# Antibody Fv variants against a CYTH domain-containing protein

The target is a CYTH domain-containing protein from the Terrabacteria group.

Target sequence: MHHRPRDRSVECELKFRVAGPRDHARLRALLRKRGAKLEGKYDEENYRFDGPGKSTRHTTLRLRVLDGGPRGVLTAKGPAKFVGGVKVREETEVEVKDAHATLDLLAELGFRVEFTYNKHRAAWILDGVVTVTLDTLAFGSFVELEGPLEVLPEKARSLDFDPKNALKDSYSVLARKHLQTAKRPPAKSA

Starting Fv, numbered sequentially along each chain: VH: QVQLVESGGGVVRPGRSLRLSCAASGFTLRSYGMNWVRQAPGKGLEWVAYIFIDGRQKYYRDSVKGRFTISRDDSKNTLYLQMNSLRTEDTAVYYCARPKSNPLPYKDDEGRKDVWGLGTTVTVSS VL: DIVMTQSPLSLSVTPGEPASISCRSSQSEYETDGFSSADWYLQKPGHSPQLLIYLDSNRASGVPDRFSGSGSGTEYTLKISRVEAEDVGVYYCMQKLFYRLTFGQGTKLEIK

Here is the predicted structure of the unmutated complex.
């Protein structure tokens, strides 16, 4: 069971785009061979918020609704920095019993949902210390590694991922770019 | 107890419209994503639509896209299915269903059980 | 698109004997991205469907332990170790992929 501190913690992660489900299948086989443990599979509805008078802040506020509710996870993330390709940011995270009530509470406080994105996630625990997630979104297939900064680069290489090729953008940023591209007429279409 | 009750079914001619309602009692509808599932006479179950807790995001089976609209009014604890341009192949018993919640509900077993309504019959014929 | 194919479509069982129902997804493990799992439902005569098994092998609340499920690749199995008269009805497998639900055609279980 993946357990995170509830107050302040530092998130360290690497994110990679993969070509598709075949790459996920190859990674699952490798994870099984390495004795990694499947922690869980989830459908996530992600709500990204914009706050009152906070458009210039470097804090990301997100609510994840797990498997259609009622439970969710509320996360605030500070600005990112990068160490050797590893994305490092402070985060504060709390589980909530009722995600819809949380949406209502945030609306009462002047937050609004800026946009949403959905993710199908399988989470694996590798070597007891690194979480490897296999993620599918409307705009692609991805792999994340999360764990201690000092071990992430070598764990990524052991799974045939080069930390220097890690994506810098969050899923929120990637989702926003996808929505903008989807609204344009296809360049090929007449 | 926890209950879903559908209404609004009936007999209509092709091309007409119906609105189905699904009233929830014993639980707060607004906390859950919700499904409509149908069953044609003598046939199996067929998923129709899903609506998220936000009431805005929705998924539909391809054969009803553009004709059916799932919606919710959480102040009335009620789910709806607006069915336009009905076809004979839409003839079925329509169920609303609350999906099974996460496997680890906090000290509450309610979330481990899905909930289905009793169904309401829609017949589309000339 | 997705088709869930059940076998057999009809099953006649002597009380106390075991029963087995299989289900195959038309989608490969690659198309389901490793989330190829099945839920199982029972619809008793005159009733709404009820969940028996979720995520291949987990029994829903109140379901007797004579019901068990398993899955591998794109193939899923529901087993009843000892069929009882109350088990009569139509059994459906279901696969969920990104909020879409696809049901099998159903297997009617009857008592000999």
């Amino acid at each position: 069971m993946h357990h995170r501190p509830r107050d302040r913690s530092v998130e360290c992660e690497l994110k990679f785009r993969v070509a598709g489900p075949r790459d996920h299948a190859r990674l699952r086989a490798l994870l099984r061979k390495r004795g990694a443990k499947l922690e869980g599979k989830y459908d996530e509805e992600n709500y990204r918020f914009d706050g009152p008078g906070k458009s210039t802040r470097h804090t990301t506020l997100r609510l994840r609704v797990l498997d259609g509710g009622p439970r969710g996870v509320l996360t605030a993330k500070g600005p990112a920095k990068f160490v050797g390709g590893v994305k490092v940011r402070e985060e504060t995270e709390v589980e909530v019993k009722d995600a819809h009530a949380t949406l209502d509470l945030l609306a009462e406080l002047g937050f609004r949902v800026e946009f949403t994105y959905n993710k199908h996630r399988a989470a694996w625990i590798l070597d007891g210390v690194v979480t490897v997630t296999l993620d599918t979104l409307a705009f692609g297939s991805f792999v994340e590694l999360e764990g201690p900064l000092e071990v992430l680069p070598e764990k990524a290489r052991s799974l045939d991922f080069d930390p220097k090729n890690a994506l810098k953008d969050s899923y929120s940023v990637l989702a926003r770019k996808h929505l903008q591209t989807a609204k344009r007429p296809p360049a090929k279409s007449a | 107890q926890v209950q879903l009750v559908e209404s609004g079914g009936g007999v209509v001619r092709p091309g007409r419209s119906l609105r189905l309602s699904c009233a929830a009692s014993g639980f707060t509808l607004r906390s859950y994503g919700m499904n409509w599932v149908r069953q044609a006479p003598g046939k199996g179950l067929e998923w129709v639509a899903y609506i998220f807790i936000d009431g805005r995001q929705k998924y539909y089976r391809d054969s009803v896209k553009g004709r059916f609209t799932i919606s919710r009014d959480d102040s009335k604890n009620t789910l709806y299915l607006q069915m336009n341009s009905l076809r004979t192949e839409d003839t079925a018993v329509y169920y609303c269903a609350r999906p099974k919640s996460n496997p680890l509900p906090y000290k509450d077993d309610e979330g481990r059980k899905d909930v289905w309504g009793l169904g309401t019959t829609v017949t589309v014929s000339s | 698109d997705i088709v869930m194919t059940q076998s057999p479509l009809s099953l006649s069982v002597t009380p106390g004997e075991p029963a087995s129902i299989s289900c195959r997804s038309s989608q490969s493990e690659y198309e389901t991205d490793g989330f190829s799992s099945a839920d199982w439902y029972l619809q008793k005569p005159g009733h709404s469907p009820q969940l028996l098994i979720y995520l291949d092998s987990n029994r829903a609340s109140g379901v007797p332990d004579r019901f068990s499920g398993s899955g591998s690749g794109t193939e899923y199995t529901l087993k009843i170790s000892r069929v009882e008269a109350e088990d009569v009805g139509v059994y459906y497998c279901m696969q969920k992929l990104f909020y879409r639900l696809t049901f099998g055609q159903g297997t009617k279980l009857e008592i000999k």

All structures here are computed models, and the binding outcomes drawn from them are predictions, not measurements.

1. The first variant is light F35W + Y99K. In the starting design, the initial reference, light Phe35 rests against target Lys41, His120 and Arg121, and light Tyr99 against target Asp43. Predicted binding is essentially unchanged, and neither mutation is kept. The tryptophan hydrogen-bonds to target His120 and the lysine forms salt bridges with target Asp43 and Glu45, but hydrogen bonds lost by heavy Arg30 and Asp54 may offset these gains.

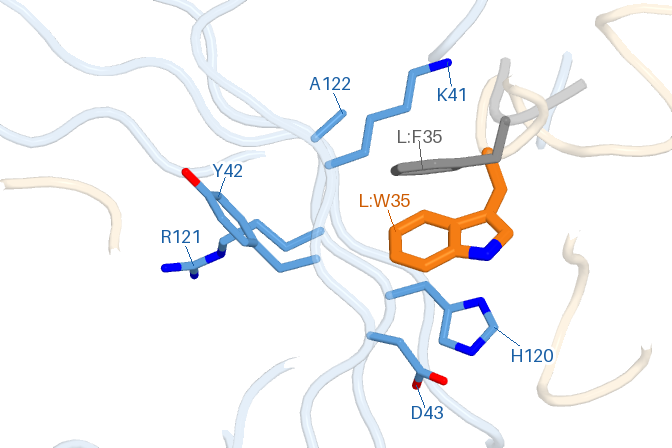
Light F35W beside target Lys41, His120 and Arg121, with the old side chain gray, the new one orange and target residues blue. The close-ups each come from a single predicted structure, whose polar contacts are dashed; only those that persist from model to model count as bonds in the text.

2. Heavy I53L alters a CDR-H2 isoleucine that sits against target Val65, Ala99 and His100, with a backbone hydrogen bond to that histidine. The variant is predicted to bind more weakly. The leucine cannot be placed reliably, but since it is similarly hydrophobic, side-chain shape probably matters here.

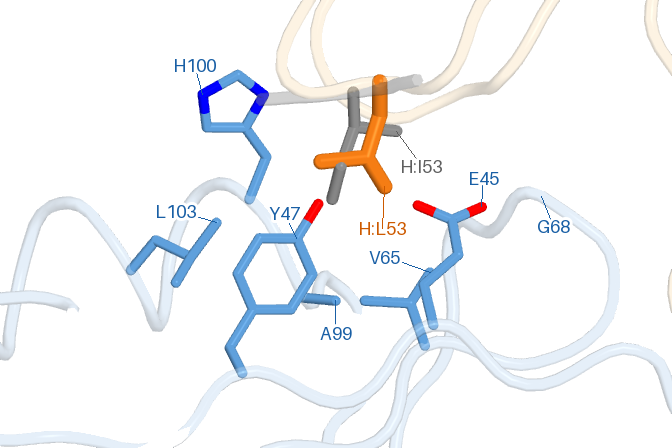
Heavy I53L near target Val65, Ala99 and His100.

3. Heavy I53E puts an acid in place of the same isoleucine, beside target Val65, Ala99 and His100. The predicted effect is strongly negative, and isoleucine stays. The new geometry is again uncertain; burying a charge against a largely nonpolar patch is a plausible cost.

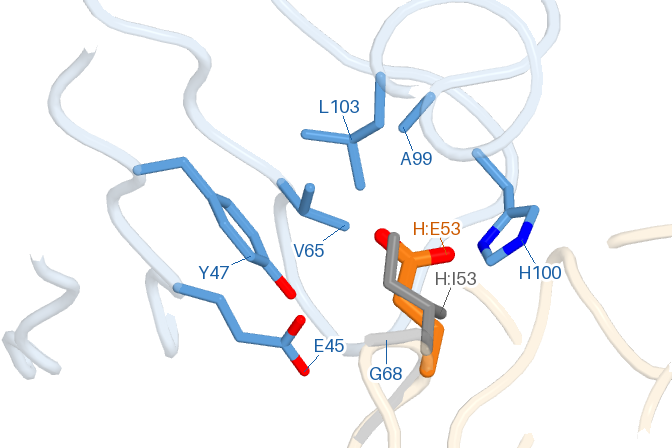
Heavy I53E near target Glu45, Val65 and His100.

4. Heavy N102D changes a CDR-H3 residue that only grazes target Leu66, Asp67 and Arg71. The predicted effect is neutral, so the reference stands. The aspartate still just brushes target Asp67 and Arg71, perhaps too loosely for its charge to count.

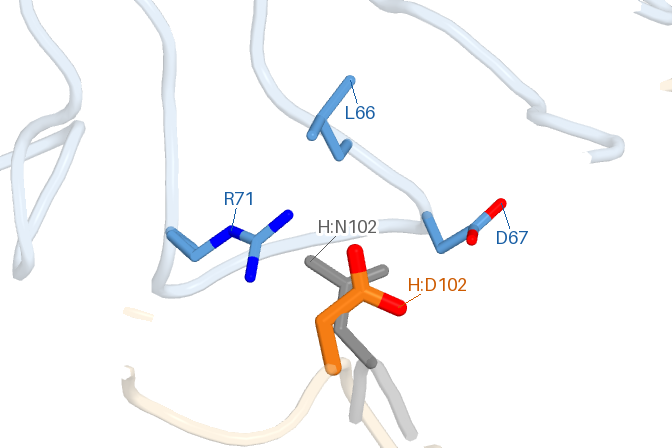
Heavy N102D with target Leu66, Asp67 and Arg71.

5. Heavy R112D reverses the charge of a CDR-H3 residue that has no lasting contact with the target. This variant is predicted to bind more tightly and becomes the reference. The aspartate merely skims target Pro70, so direct contacts do not explain the gain. A more negative loop may suit nearby target Arg71.

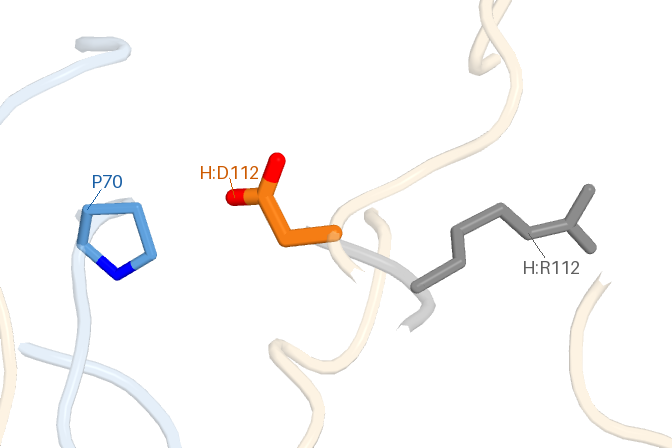
Heavy R112D near target Pro70, with the old binder overlaid on the new pose.

6. Heavy P103Y + light F98R replaces a CDR-H3 proline in marginal contact with target Arg71 and a CDR-L3 phenylalanine lying against target His120. The predicted effect is positive, and both mutations enter the reference. The tyrosine reaches target Met1, Tyr42 and Leu66, while the arginine keeps the His120 packing and adds a hydrogen bond to it. Either the extra buried surface or the polar contact could be responsible.

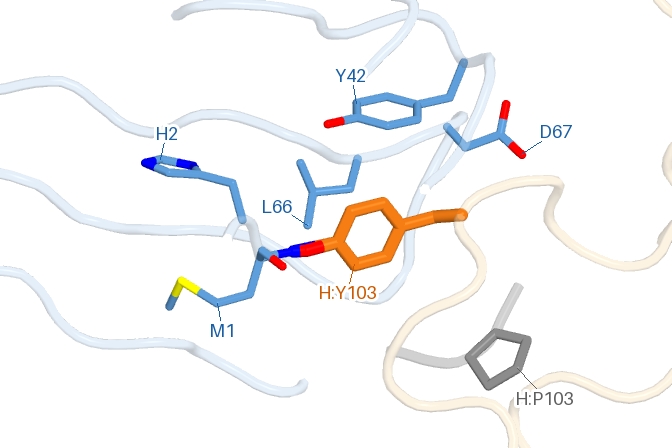
Heavy P103Y with target Met1, Tyr42 and Leu66, the old binder overlaid on the new pose.

7. Heavy Y103S + light D33P changes that tyrosine, along with a CDR-L1 aspartate that touches target Pro21, hydrogen-bonds to target His24 and Thr136, and holds target Arg28 by a salt bridge and a backbone hydrogen bond. The pair is predicted to bind far more weakly and is dropped. The pose shifts, the serine retains target Tyr42 and Leu66, and the proline retains only Pro21. Loss of the aspartate's polar network is the likeliest cause, though the serine may contribute.

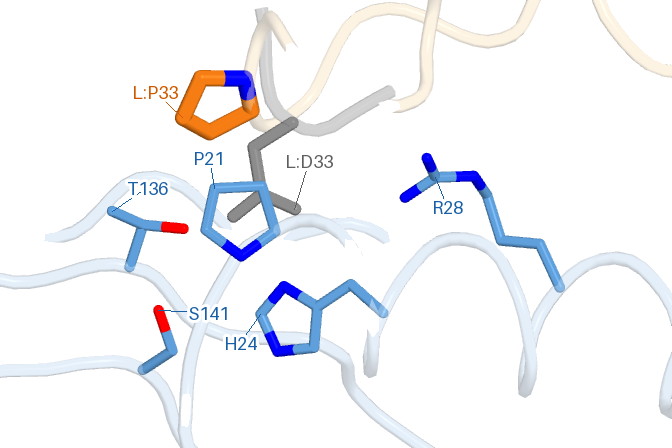
Light D33P among target Pro21, His24, Arg28 and Thr136.

8. Heavy Y32W + G111D involves a CDR-H1 tyrosine packed against target Pro70 and a CDR-H3 glycine that scarcely reaches it. Tighter binding is predicted, making this the new reference. The tryptophan stays on Pro70, the aspartate finds no stable partner, and heavy Tyr103 leaves target Met1. The contacts offer no clear explanation; a broader ring on the proline or a more acidic CDR-H3 might help.

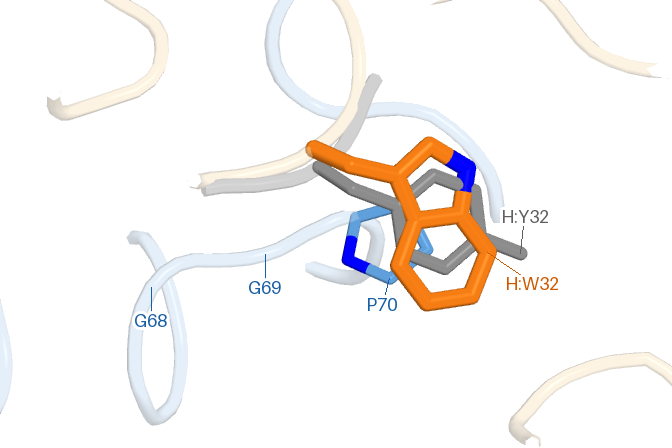
Heavy Y32W beside target Gly68, Gly69 and Pro70.

9. Heavy Y103M exchanges the ring lying on target Tyr42 and Leu66 for a flexible side chain. The predicted effect is negative, so tyrosine is retained. Methionine keeps target Leu66 but trades Tyr42 for Arg71 and Glu95, suggesting that aromatic packing is worth more here than contact with those charged residues.

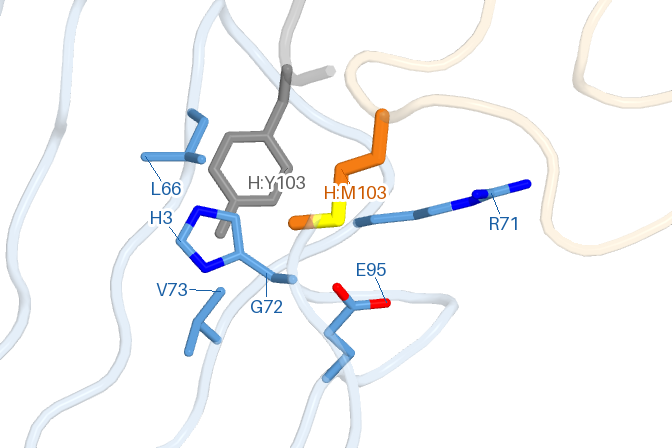
Heavy Y103M with target Leu66, Arg71 and Glu95, the old binder overlaid on the new pose.

10. Light R98F restores the starting residue in place of an arginine that packs against and hydrogen-bonds to target His120. The reversion is predicted to bind more weakly, and arginine stays. Phenylalanine touches target His120 and Thr136 and bonds through its backbone to target Asp43, but cannot hydrogen-bond to the histidine. That loss may explain the result, together with salt bridges lost by heavy Arg30 and light Glu29.

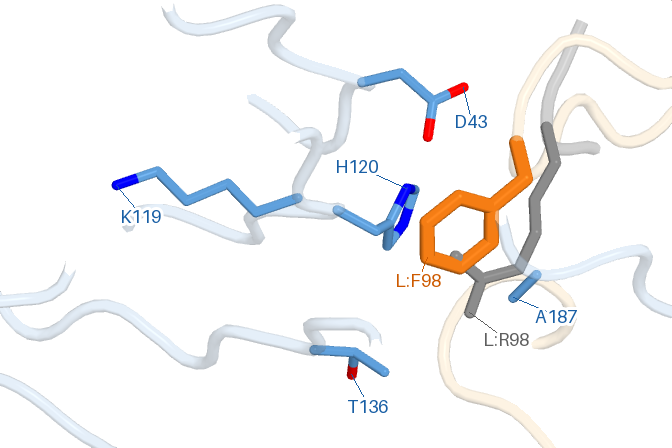
Light R98F near target Asp43, His120 and Thr136.

11. Light L55Y + R98N alters a CDR-L2 leucine resting on target Lys41 and the arginine at target His120. The predicted effect is strongly negative, leaving the reference unchanged. In a shifted pose, the tyrosine hydrogen-bonds to target Asp67, while the asparagine bonds to His120 without packing against it. Added bulk at light 55, shorter reach at light 98, or both may be at fault.

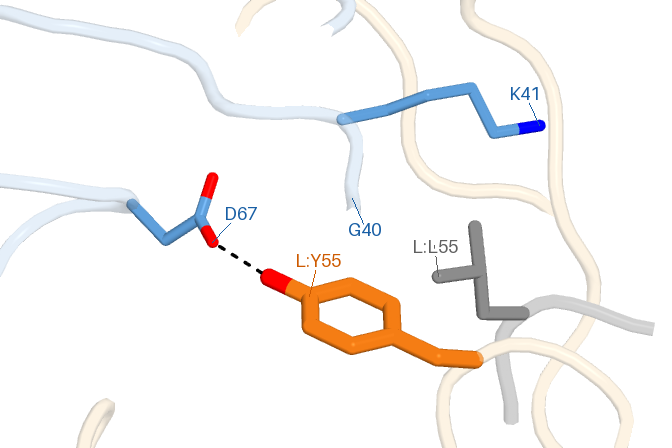
Light L55Y with target Gly40, Lys41 and Asp67.

12. Heavy L104T + light Y99N replaces a CDR-H3 leucine touching target Glu39 and a CDR-L3 tyrosine that now lies against target Asp43 and Gly68 and hydrogen-bonds to target Glu45. Much weaker binding is predicted, and neither is kept. The threonine has no persistent contact, and the asparagine makes only a backbone hydrogen bond to Asp43. Both smaller residues probably leave packing unfilled, and heavy Phe52 also loses target Val65 and Gly68.

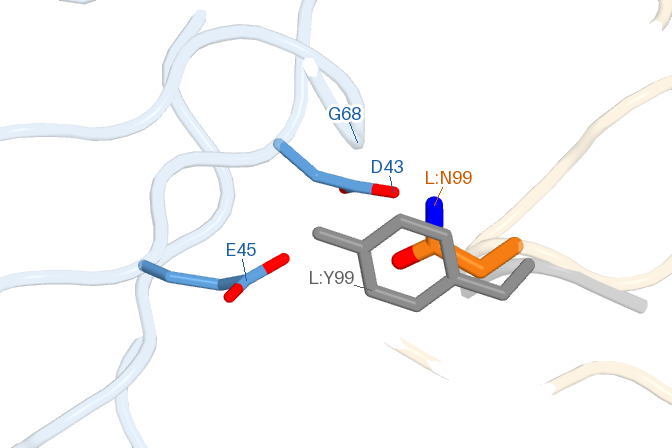
Light Y99N beside target Asp43, Glu45 and Gly68.

13. Heavy N102P + light Y99F changes an asparagine whose backbone now hydrogen-bonds to target Asp67, and removes the hydroxyl from the tyrosine bonded to target Glu45. This variant is predicted to bind far more weakly and is set aside. The pose moves, with proline against target Leu66 and Asp67 and phenylalanine against target Asp43, Glu45 and Asn118. Both hydrogen bonds disappear, and nonpolar contact with these acids seems a poor substitute.

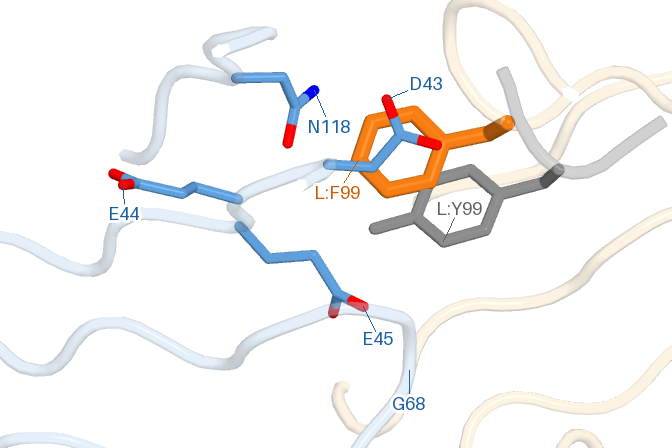
Light Y99F near target Asp43, Glu45 and Asn118.

14. Heavy N102E + light Y99N varies the same partners of target Asp67 and Glu45. The predicted effect is negative, and the reference holds. The glutamate preserves the backbone bond but brings its charge close to Asp67, while the asparagine bonds to target Asp43 and gives up Glu45 and Gly68. Repulsion and the missing ring may each contribute.

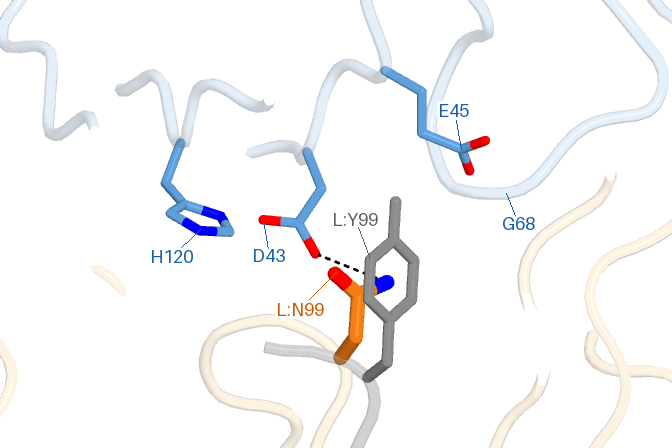
Light Y99N with target Asp43, Glu45, Gly68 and His120.

15. Heavy R30Y + I53F replaces a CDR-H1 arginine that engages target His100 and forms a salt bridge with target Asp104, plus the isoleucine on target Val65 and His100. The pair is predicted to bind more weakly and is not adopted. The tyrosine hydrogen-bonds to His100 and Asp104, and the phenylalanine extends to target Tyr47 and Leu103. These contacts apparently do not repay the loss of the salt bridge and of the isoleucine's backbone hydrogen bond.

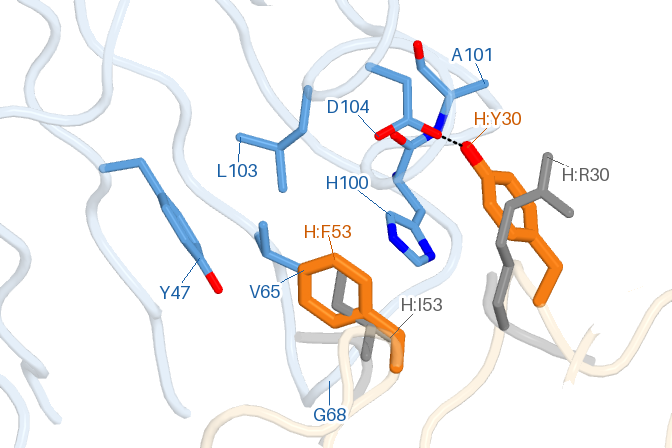
Heavy R30Y + I53F among target Tyr47, Val65, His100 and Asp104.

The best design overall is variant 8, which carries heavy Y32W + P103Y + G111D + R112D and light F98R. It is predicted to bind far more tightly than the start, and its interface is modelled with confidence.

Final Fv: VH: QVQLVESGGGVVRPGRSLRLSCAASGFTLRSWGMNWVRQAPGKGLEWVAYIFIDGRQKYYRDSVKGRFTISRDDSKNTLYLQMNSLRTEDTAVYYCARPKSNYLPYKDDEDDKDVWGLGTTVTVSS VL: DIVMTQSPLSLSVTPGEPASISCRSSQSEYETDGFSSADWYLQKPGHSPQLLIYLDSNRASGVPDRFSGSGSGTEYTLKISRVEAEDVGVYYCMQKLRYRLTFGQGTKLEIK

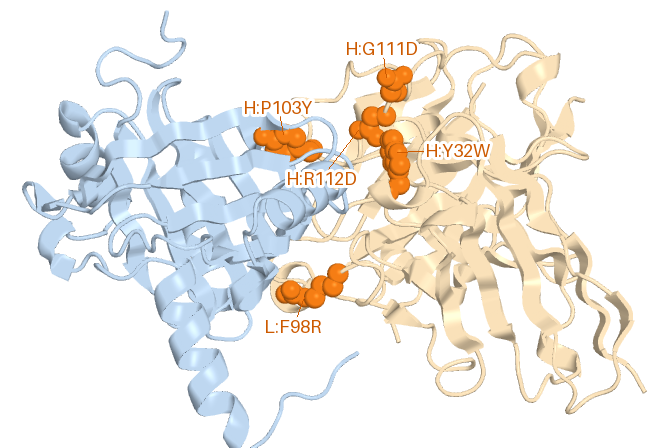
The whole final complex, with the target pale blue, the binder pale orange and side chains that differ from the start as orange spheres.

For this target, the predictions most clearly favor four residues, each supported by single mutations. Heavy 53 suits a compact, branched isoleucine against target Val65 and His100, and heavy 103 suits tyrosine over methionine against target Tyr42 and Leu66. Light 98 suits an arginine that both packs against and hydrogen-bonds to target His120. Heavy 112 prefers aspartate to arginine despite having little contact.

Paired mutations give less certain support to heavy Trp32 on target Pro70 together with heavy Asp111. They also favor keeping light Asp33 at target His24 and Arg28, light Tyr99 at target Asp43 and Glu45, heavy Arg30 at target Asp104, and the leucines at heavy 104 and light 55. The predictions argue against leucine or an acid at heavy 53 and, more tentatively, against prolines where the backbone hydrogen-bonds to the target and against residues at light 99 that abandon polar contact with target Glu45.